# Mutating an antibody Fv against a MoaD/ThiS family protein

The starting design was an antibody Fv seated on the strands and adjoining loops of a MoaD/ThiS family protein from Euryarchaeota. VH covered a hydrophobic patch, while VL faced an acidic loop. Nothing was measured: all structures were predicted, and each outcome reflects a model's assessment of the interface.

Target sequence: MLSQFFHLSEEDKIKIKVKLSAYYREIVGKKELNMELKEKITVNELMKMLVAEYPKLSEFTDYTMILLNHVYSDGTELIEDGDEIALFPPLDGG

Starting design: VH: QVQLVQSGAEVKKPGSSVKVSCKASGYTSTYDFINWVRQAPGQGLEWMGEILPVEDLDYYNEKFKAKATITADKSTSTAYMELSSLRSEDTAVYYCARSNALDPSDGIYWGQGTTVTVSS VL: DIQMTQSPSSLSASVGDRVTITCRASQDVKNRVNWYQQKPGKAPKLLIYYANNLQSGVPSRFSGSGSGTDFTFTISSLQPEDIATYFCQQLRYTPYTFGGGTKVEIK

The two are predicted to dock like this:
């Protein structure tokens, strides 16, 4: 019973910043999100979490440009504590 | 073959502000970051922040977030950095530098630097 | 902030010598390290990007290696025009910190 409470330690959380541009800002209503993740996930898996929170994003996920730490990402990288992610439409915006 | 040209040297009094410009020309990419880096006299380099003008995304070194405001004007291909409440320790050369977020092999190109001198 | 510990802070070598400069990151920065040359009164110039990639137009006597936390920059045969200060920079996590620099002189 006490061991279950220790599984909720802050040490296992991954803190990230997600910056949003163009119509993604309209859908989410913010320029950026500060998120905590319970476990290591890929950027593609993060996109699924965001769609679950903001369903309107589902129309655009196949077209999203991802920058991971300010460089293009195909979404397969594991997210690490302190990572900065930017999400926006491809070239010429949409 | 990107060229960055910065505004000229400035001599300012403590408490005033200054706005440094950085105009890009030549072959630019849609996803170019413009970085700002300072170098105090006889010192090393400090990254201050950057902007991705196409998406109006900026990132700051927290050390400079209260001092510097980074903006851009896409129509003129010009980035700006404004320094507020100038103090003598803000005396430095301020560089802009361009990187391509989509292609690191495209190189990093630096402006010539803008000397800001703060003295009473 | 990631600390980039660059060594040595200065060195003096003869023309033709092999010169080695190191940077150690306080945490894993993958291959996200650049190396720059700066001559007095001039802007830095990119020589090596992402640890080991020679920038176009840069002489092949310059090279870089390493990953994770330990990075090395090498001039295989020092030339008179290589007198400069050299900096590393990590580009994995903001703020994108620079090493303290290495001033290279000719004996």
């Amino acid at each position: 019973m006490l061991s279950q409470f220790f599984h909720l330690s802050e040490e296992d959380k991954i803190k990230i910043k997600v910056k949003l541009s163009a119509y993604y800002r309209e859908i989410v209503g913010k320029k950026e999100l500060n998120m905590e993740l319970k476990e290591k996930i890929t950027v593609n898996e993060l996109m699924k979490m965001l769609v679950a929170e903001y369903p309107k994003l589902s129309e655009f996920t196949d077209y999203t440009m991802i920058l991971l730490n300010h460089v293009y990402s195909d979404g397969t990288e594991l997210i690490e504590d302190g990572d900065e992610i930017a999400l926006f439409p491809p070239l010429d915006g949409g | 073959q990107v060229q960055l040209v910065q505004s000229g040297a400035e001599v300012k009094k403590p408490g005033s502000s200054v706005k440094v410009s950085c105009k890009a020309s030549g072959y630019t990419s849609t996803y170019d970051f413009i970085n700002w880096v300072r170098q105090a006299p006889g010192q090393g380099l400090e990254w201050m922040g950057e902007i991705l003008p196409v998406e109006d995304l900026d990132y700051y070194n927290e050390k400079f977030k209260a001092k510097a405001t980074i903006t851009a004007d896409k129509s003129t291909s010009t980035a700006y950095m404004e320094l507020s409440s100038l103090r003598s320790e803000d005396t430095a050369v301020y560089y802009c530098a361009r990187s391509n977020a989509l292609d690191p092999s495209d190189g990093i190109y630096w402006g010539q630097g803008t000397t800001v001198t703060v003295s009473s | 902030d990631i600390q980039m510990t660059q060594s040595p802070s200065s060195l003096s070598a003869s023309v033709g010598d092999r010169v080695t400069i190191t940077c150690r990151a306080s945490q894993d920065v993958k291959n996200r390290v650049n190396w720059y040359q700066q001559k007095p009164g001039k802007a830095p110039k990119l020589l090596i990007y992402y640890a080991n990639n020679l920038q176009s137009g840069v002489p092949s006597r310059f090279s870089g290696s390493g990953s994770g936390t330990d990075f090395t920059f090498t001039i295989s045969s020092l030339q008179p025009e290589d007198i400069a200060t050299y900096f590393c920079q990590q580009l994995r996590y903001t703020p994108y910190t620079f090493g303290g620099g290495t001033k290279v002189e000719i004996k």

Numbering is sequential along each chain. Binder residues are marked VH or VL, and unmarked residues belong to the target. VH lay against M65, L67, F88 and L91, VL formed salt bridges with E80 and D83, and both chains met at H70. Each trial was made on, and compared with, the best design so far, called the template.

## Trial 1: VH D58N

VH D58, in CDR-H2, hydrogen-bonded to K19 through its backbone. With asparagine there, the design was less likely to bind, by the model. The bond persisted and VH L102 gained contact with M65, so the contacts did not explain the decline. Losing a negative charge near K19 may have mattered.

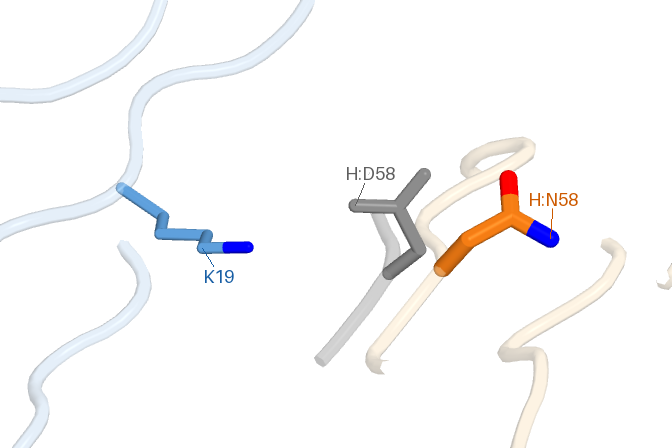
VH D58N beside target K19, with the old side chain gray, the new one orange and the target blue. Here and below, any dashes link polar atoms that lie close in one sampled model; some don't hold up in repeat predictions, and the text doesn't count them.

## Trial 2: VL Y96F

VL Y96, in CDR-L3, lay against H70 and hydrogen-bonded to it. The model judged the mutant more likely to bind, and it became the template. Phenylalanine kept the packing without the bond, while VH E55 lost its backbone bond to S21. The hydroxyl was probably dispensable because H70 had another partner in VH E50.

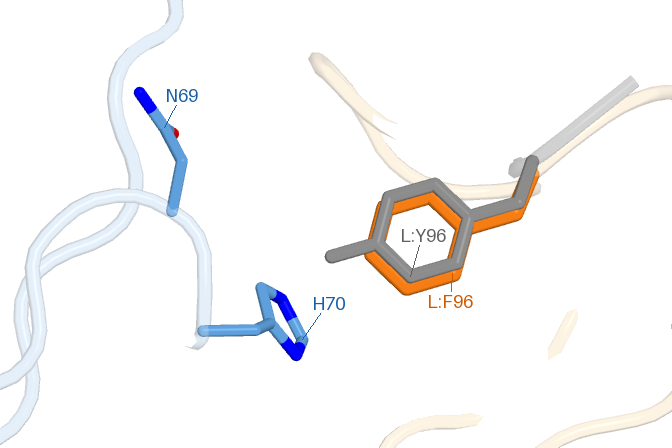
VL Y96F with target N69 and H70.

## Trial 3: VL R32L

In CDR-L1, VL R32 hydrogen-bonded to the backbone of N69. Leucine made predicted binding far less likely. It found no lasting contact, and VL R92 lost its salt bridge with D83. A shorter, nonpolar side chain apparently could not serve this polar edge.

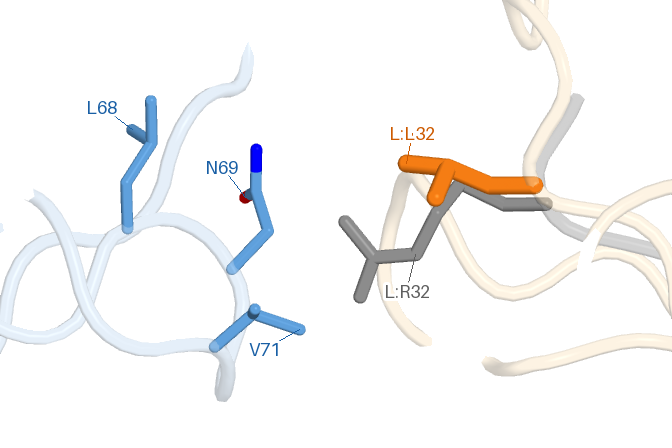
VL R32L with target L68, N69 and V71.

## Trial 4: VH D56F, VH L102G and VL Y93M

VH D56 grazed R25, and VH L102, in CDR-H3, rested on M65 and Y72. VL Y93 covered G82 and D83 and bonded to the D81 backbone. The combination was computed to be less likely to bind. Phenylalanine still only grazed R25, glycine made no stable contact, and methionine retained just G82. VH E50 gained packing against H70, but the losses plausibly outweighed this; no mutation was isolated.

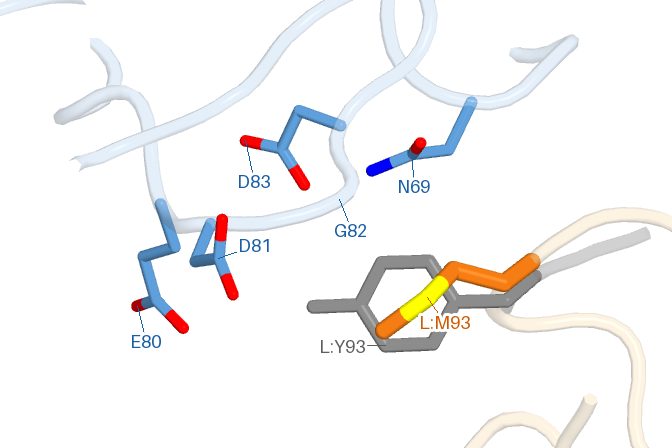
VL Y93M with target D81, G82 and D83.

## Trial 5: VH E55K, VL R32T and VL F96L

VH E55, in CDR-H2, touched S21 and F88 and hydrogen-bonded to S21. VL R32 held the N69 backbone, and VL F96 lay against H70. By the model, this variant was far less likely to bind. Lysine kept F88, bonded to S21 through its backbone and formed a salt bridge with D92. However, threonine lost N69 and leucine scarcely reached H70. Trial 3 suggested that removing the arginine contributed.

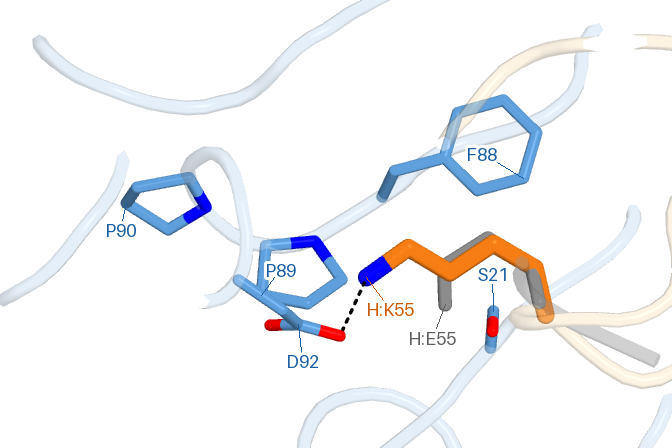
VH E55K with target S21, F88 and D92.

## Trial 6: VH E50Y, VH Y59Q and VL L91F

VH E50 hydrogen-bonded to H70, VH Y59 contacted K19, H70 and E84, and VL L91 brushed N69. Binding became far less likely in the prediction. The model could not place the Fv reliably, leaving no new contacts to interpret. Two new rings may have crowded the region around H70, but the individual effects remained unknown.

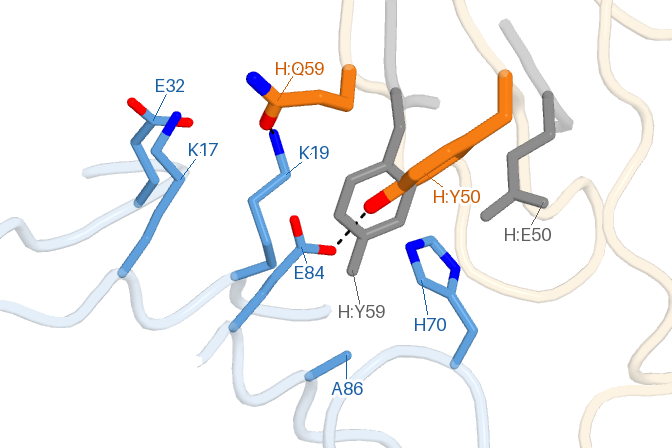
VH Y59Q and VH E50Y with target K19, H70 and E84.

## Trial 7: VL T94Y

VL T94, in CDR-L3, touched H70 and E84 and hydrogen-bonded to the latter. The model rated the tyrosine variant less likely to bind. The ring lay against N69 and E84 without that bond. New hydrogen bonds appeared nearby, but VL R32 lost N69, VL Y93 lost D81 and VH Y59 left H70. The added bulk seemed to rearrange the polar network unfavorably.

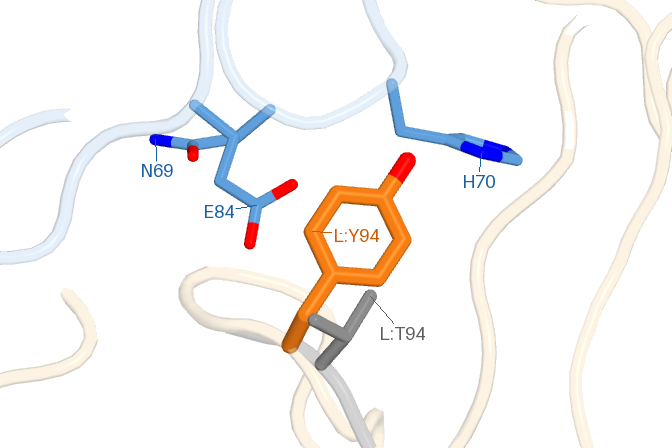
VL T94Y with target N69, H70 and E84.

## Trial 8: VH Y31R

VH Y31, in CDR-H1, sat on M65 and F88. Arginine lowered the modelled likelihood of binding. It touched L91 instead, and VH E55 lost its hydrogen bond to S21. A charged side chain was probably a poorer cover for this hydrophobic patch.

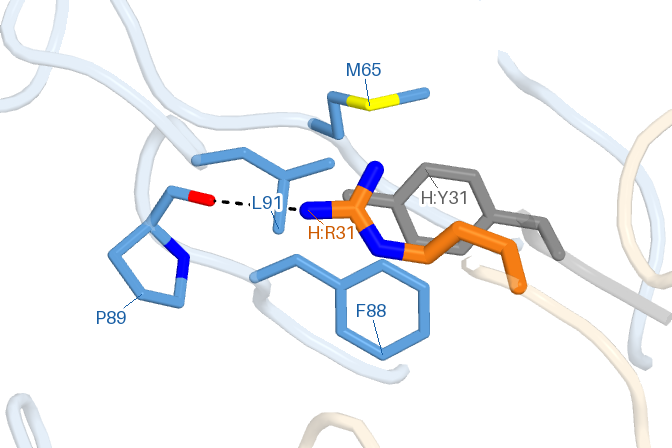
VH Y31R with target M65, F88 and L91.

## Trial 9: VH E55R, VH L102Y and VL K30P

VH E55 contacted S21 and F88, VH L102 touched M65 and Y72, and VL K30 formed a salt bridge with E80. Together, the mutations left the design less likely to bind, by the model. Arginine stretched across M65, F88 and L91 and bonded to the P89 backbone, while tyrosine kept only Y72. Proline lost E80, as did VL R92. Those broken salt bridges were a plausible cause, though not an isolated one.

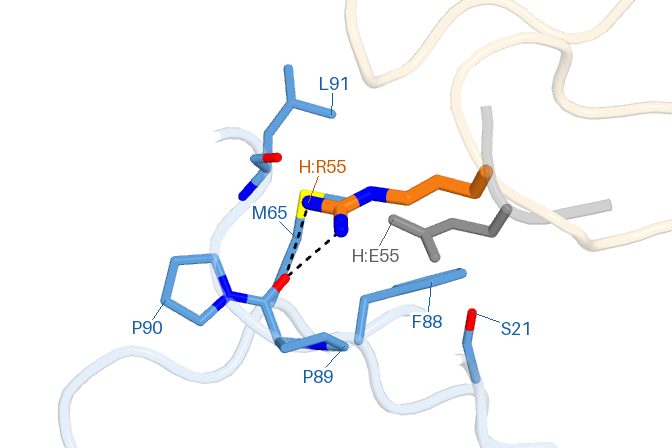
VH E55R with target M65, F88, P89 and L91.

## Trial 10: VH E55A

The template still carried only VL Y96F, and its VH E55 hydrogen-bonded to S21 while lying against F88. The alanine variant was predicted to be more likely to bind and was carried forward. Alanine kept F88 and bonded to S21 through its backbone. VH D56 gained a salt bridge with R25, although VH T30 lost L91. Removing a carboxylate beside an aromatic ring may have reduced the cost of shedding water and let the loop settle.

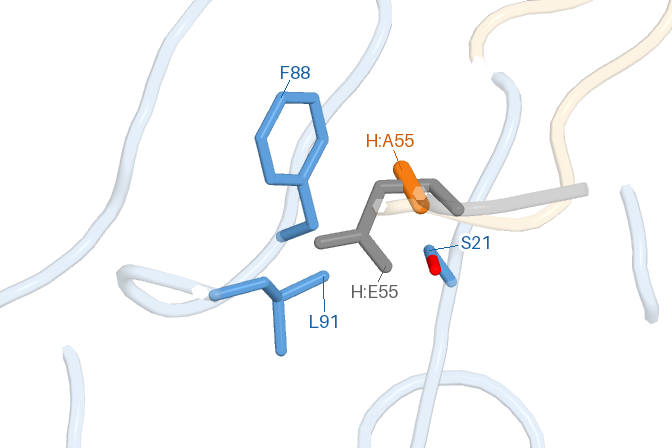
VH E55A with target S21, F88 and L91.

## Trial 11: VH A101P

VH A101, in CDR-H3, touched L67 and shared a backbone-to-backbone hydrogen bond with Y72. The model found the mutant about as likely to bind, so the template stood. Proline preserved both interactions, suggesting that the loop accommodated its ring. Elsewhere, VL T94 gained H70, while VH L57 lost F88 and VH P104 lost V71.

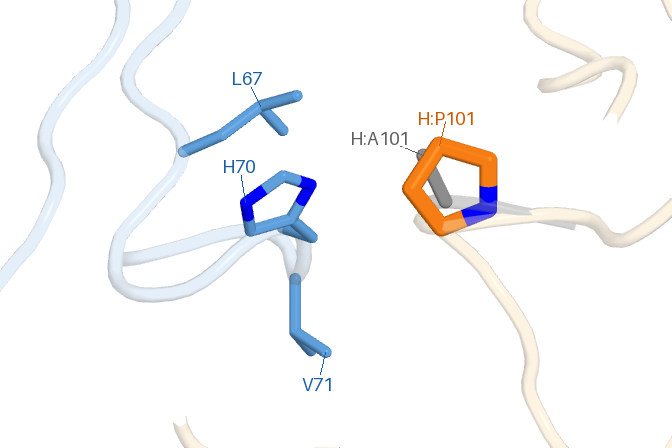
VH A101P with target L67, H70 and V71.

## Trial 12: VH D32Y, VH L57I and VH A101P

VH D32, in CDR-H1, had no stable target contact. VH L57, in CDR-H2, touched S21 and F88, and VH A101 engaged L67 and Y72. This combination was more likely to bind, by the model, and became the template. Isoleucine added contact with K19, proline kept the alanine's interactions, and tyrosine did not engage the target. Since proline alone had been neutral, the gain may have involved isoleucine's packing or an indirect effect of tyrosine, but neither was tested separately.

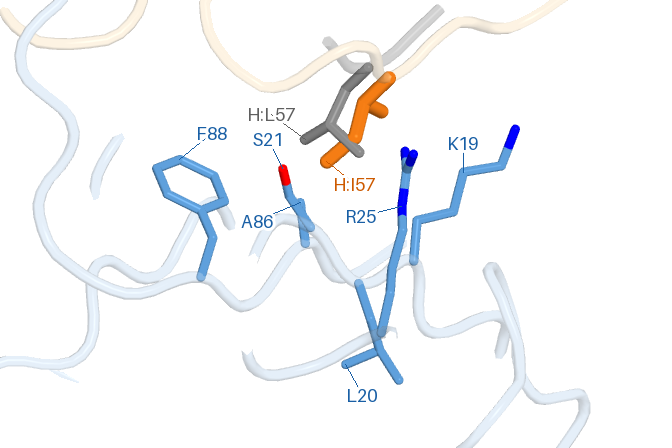
VH L57I with target K19, S21 and F88.

## Trial 13: VH Y31L

VH Y31 now bonded to the L91 backbone as well as covering M65 and F88. Leucine left the predicted likelihood of binding about the same and was not kept. It touched F88 and L91, while VH I57 lost F88. Taken with trial 8, this suggested that hydrophobic character mattered more here than the ring or hydroxyl.

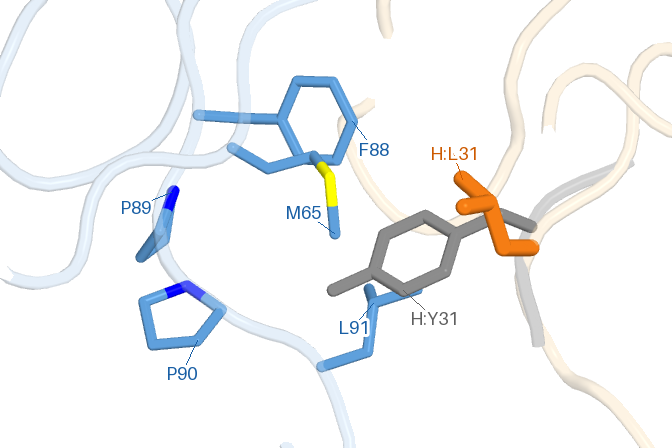
VH Y31L with target M65, F88 and L91.

## Trial 14: VH L52K

VH L52, in CDR-H2, rested on F88. With lysine, the model considered the design far less likely to bind. The new side chain still reached F88, but VH I57 lost that contact and VL T94 lost its backbone bond to E84. Burying an unpaired charge in the hydrophobic patch was the likely penalty.

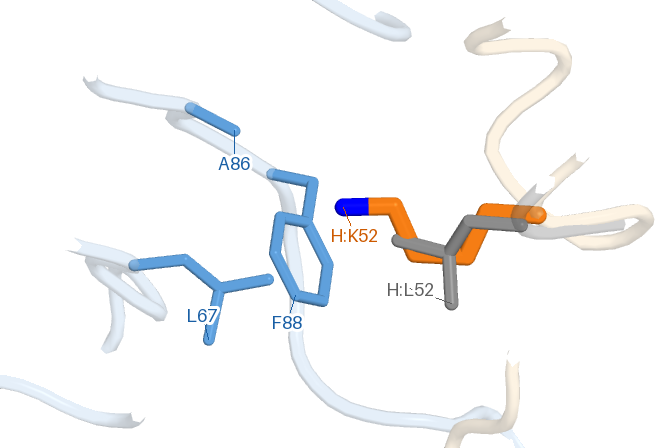
VH L52K with target L67, A86 and F88.

## Trial 15: VL Y50S

VL Y50, in CDR-L2, only skimmed V71. Computed binding was about equally likely with serine, and the template was retained. Serine made no lasting contact, consistent with a peripheral position that contributed little.

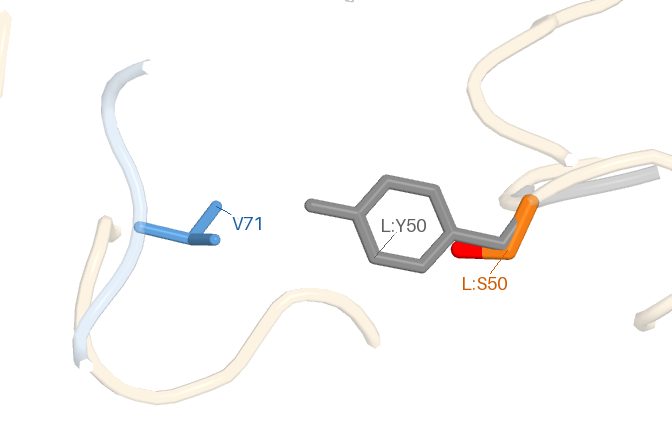
VL Y50S with target V71.

## The resulting design

The best design came from trial 12 and carried VH D32Y, VH E55A, VH L57I, VH A101P and VL Y96F. By the model, it was far more likely to bind than the starting design, and its interface was confidently predicted.

Final design: VH: QVQLVQSGAEVKKPGSSVKVSCKASGYTSTYYFINWVRQAPGQGLEWMGEILPVADIDYYNEKFKAKATITADKSTSTAYMELSSLRSEDTAVYYCARSNPLDPSDGIYWGQGTTVTVSS VL: DIQMTQSPSSLSASVGDRVTITCRASQDVKNRVNWYQQKPGKAPKLLIYYANNLQSGVPSRFSGSGSGTDFTFTISSLQPEDIATYFCQQLRYTPFTFGGGTKVEIK

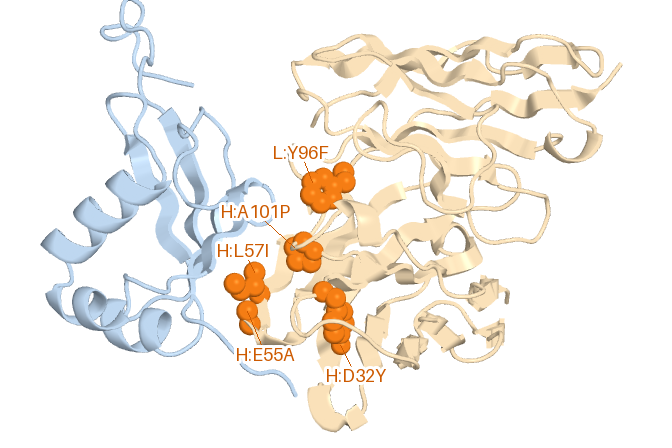
The final complex, with the target pale blue, the binder pale orange and the side chains that differ from the start as orange spheres.

## What the predictions favored

Around F88, the predictions favored hydrophobic cover: tyrosine or leucine at VH 31, leucine at VH 52, a small uncharged alanine at VH 55, and a branched aliphatic residue at VH 57. Alanine and proline both suited VH 101, touching L67 while pairing with the Y72 backbone.

At H70, the preferred arrangement combined phenylalanine at VL 96 with a hydrogen bond from VH E50 and packing from VH F33 and VH Y59, though those VH residues were not tested individually. The polar edge favored arginine at VL 32 for the N69 backbone and compact threonine at VL 94 for E84. The best design also paired VL K30 and VL R92 with E80, and VH D56 with R25.

The predictions argued against positive charge at VH 31 or VH 52, replacing VL R32, neutralizing VH D58, and placing a bulky ring at VL 94. Combinations that stripped contacts from the acidic loop or remodelled the surroundings of H70 were also disfavored.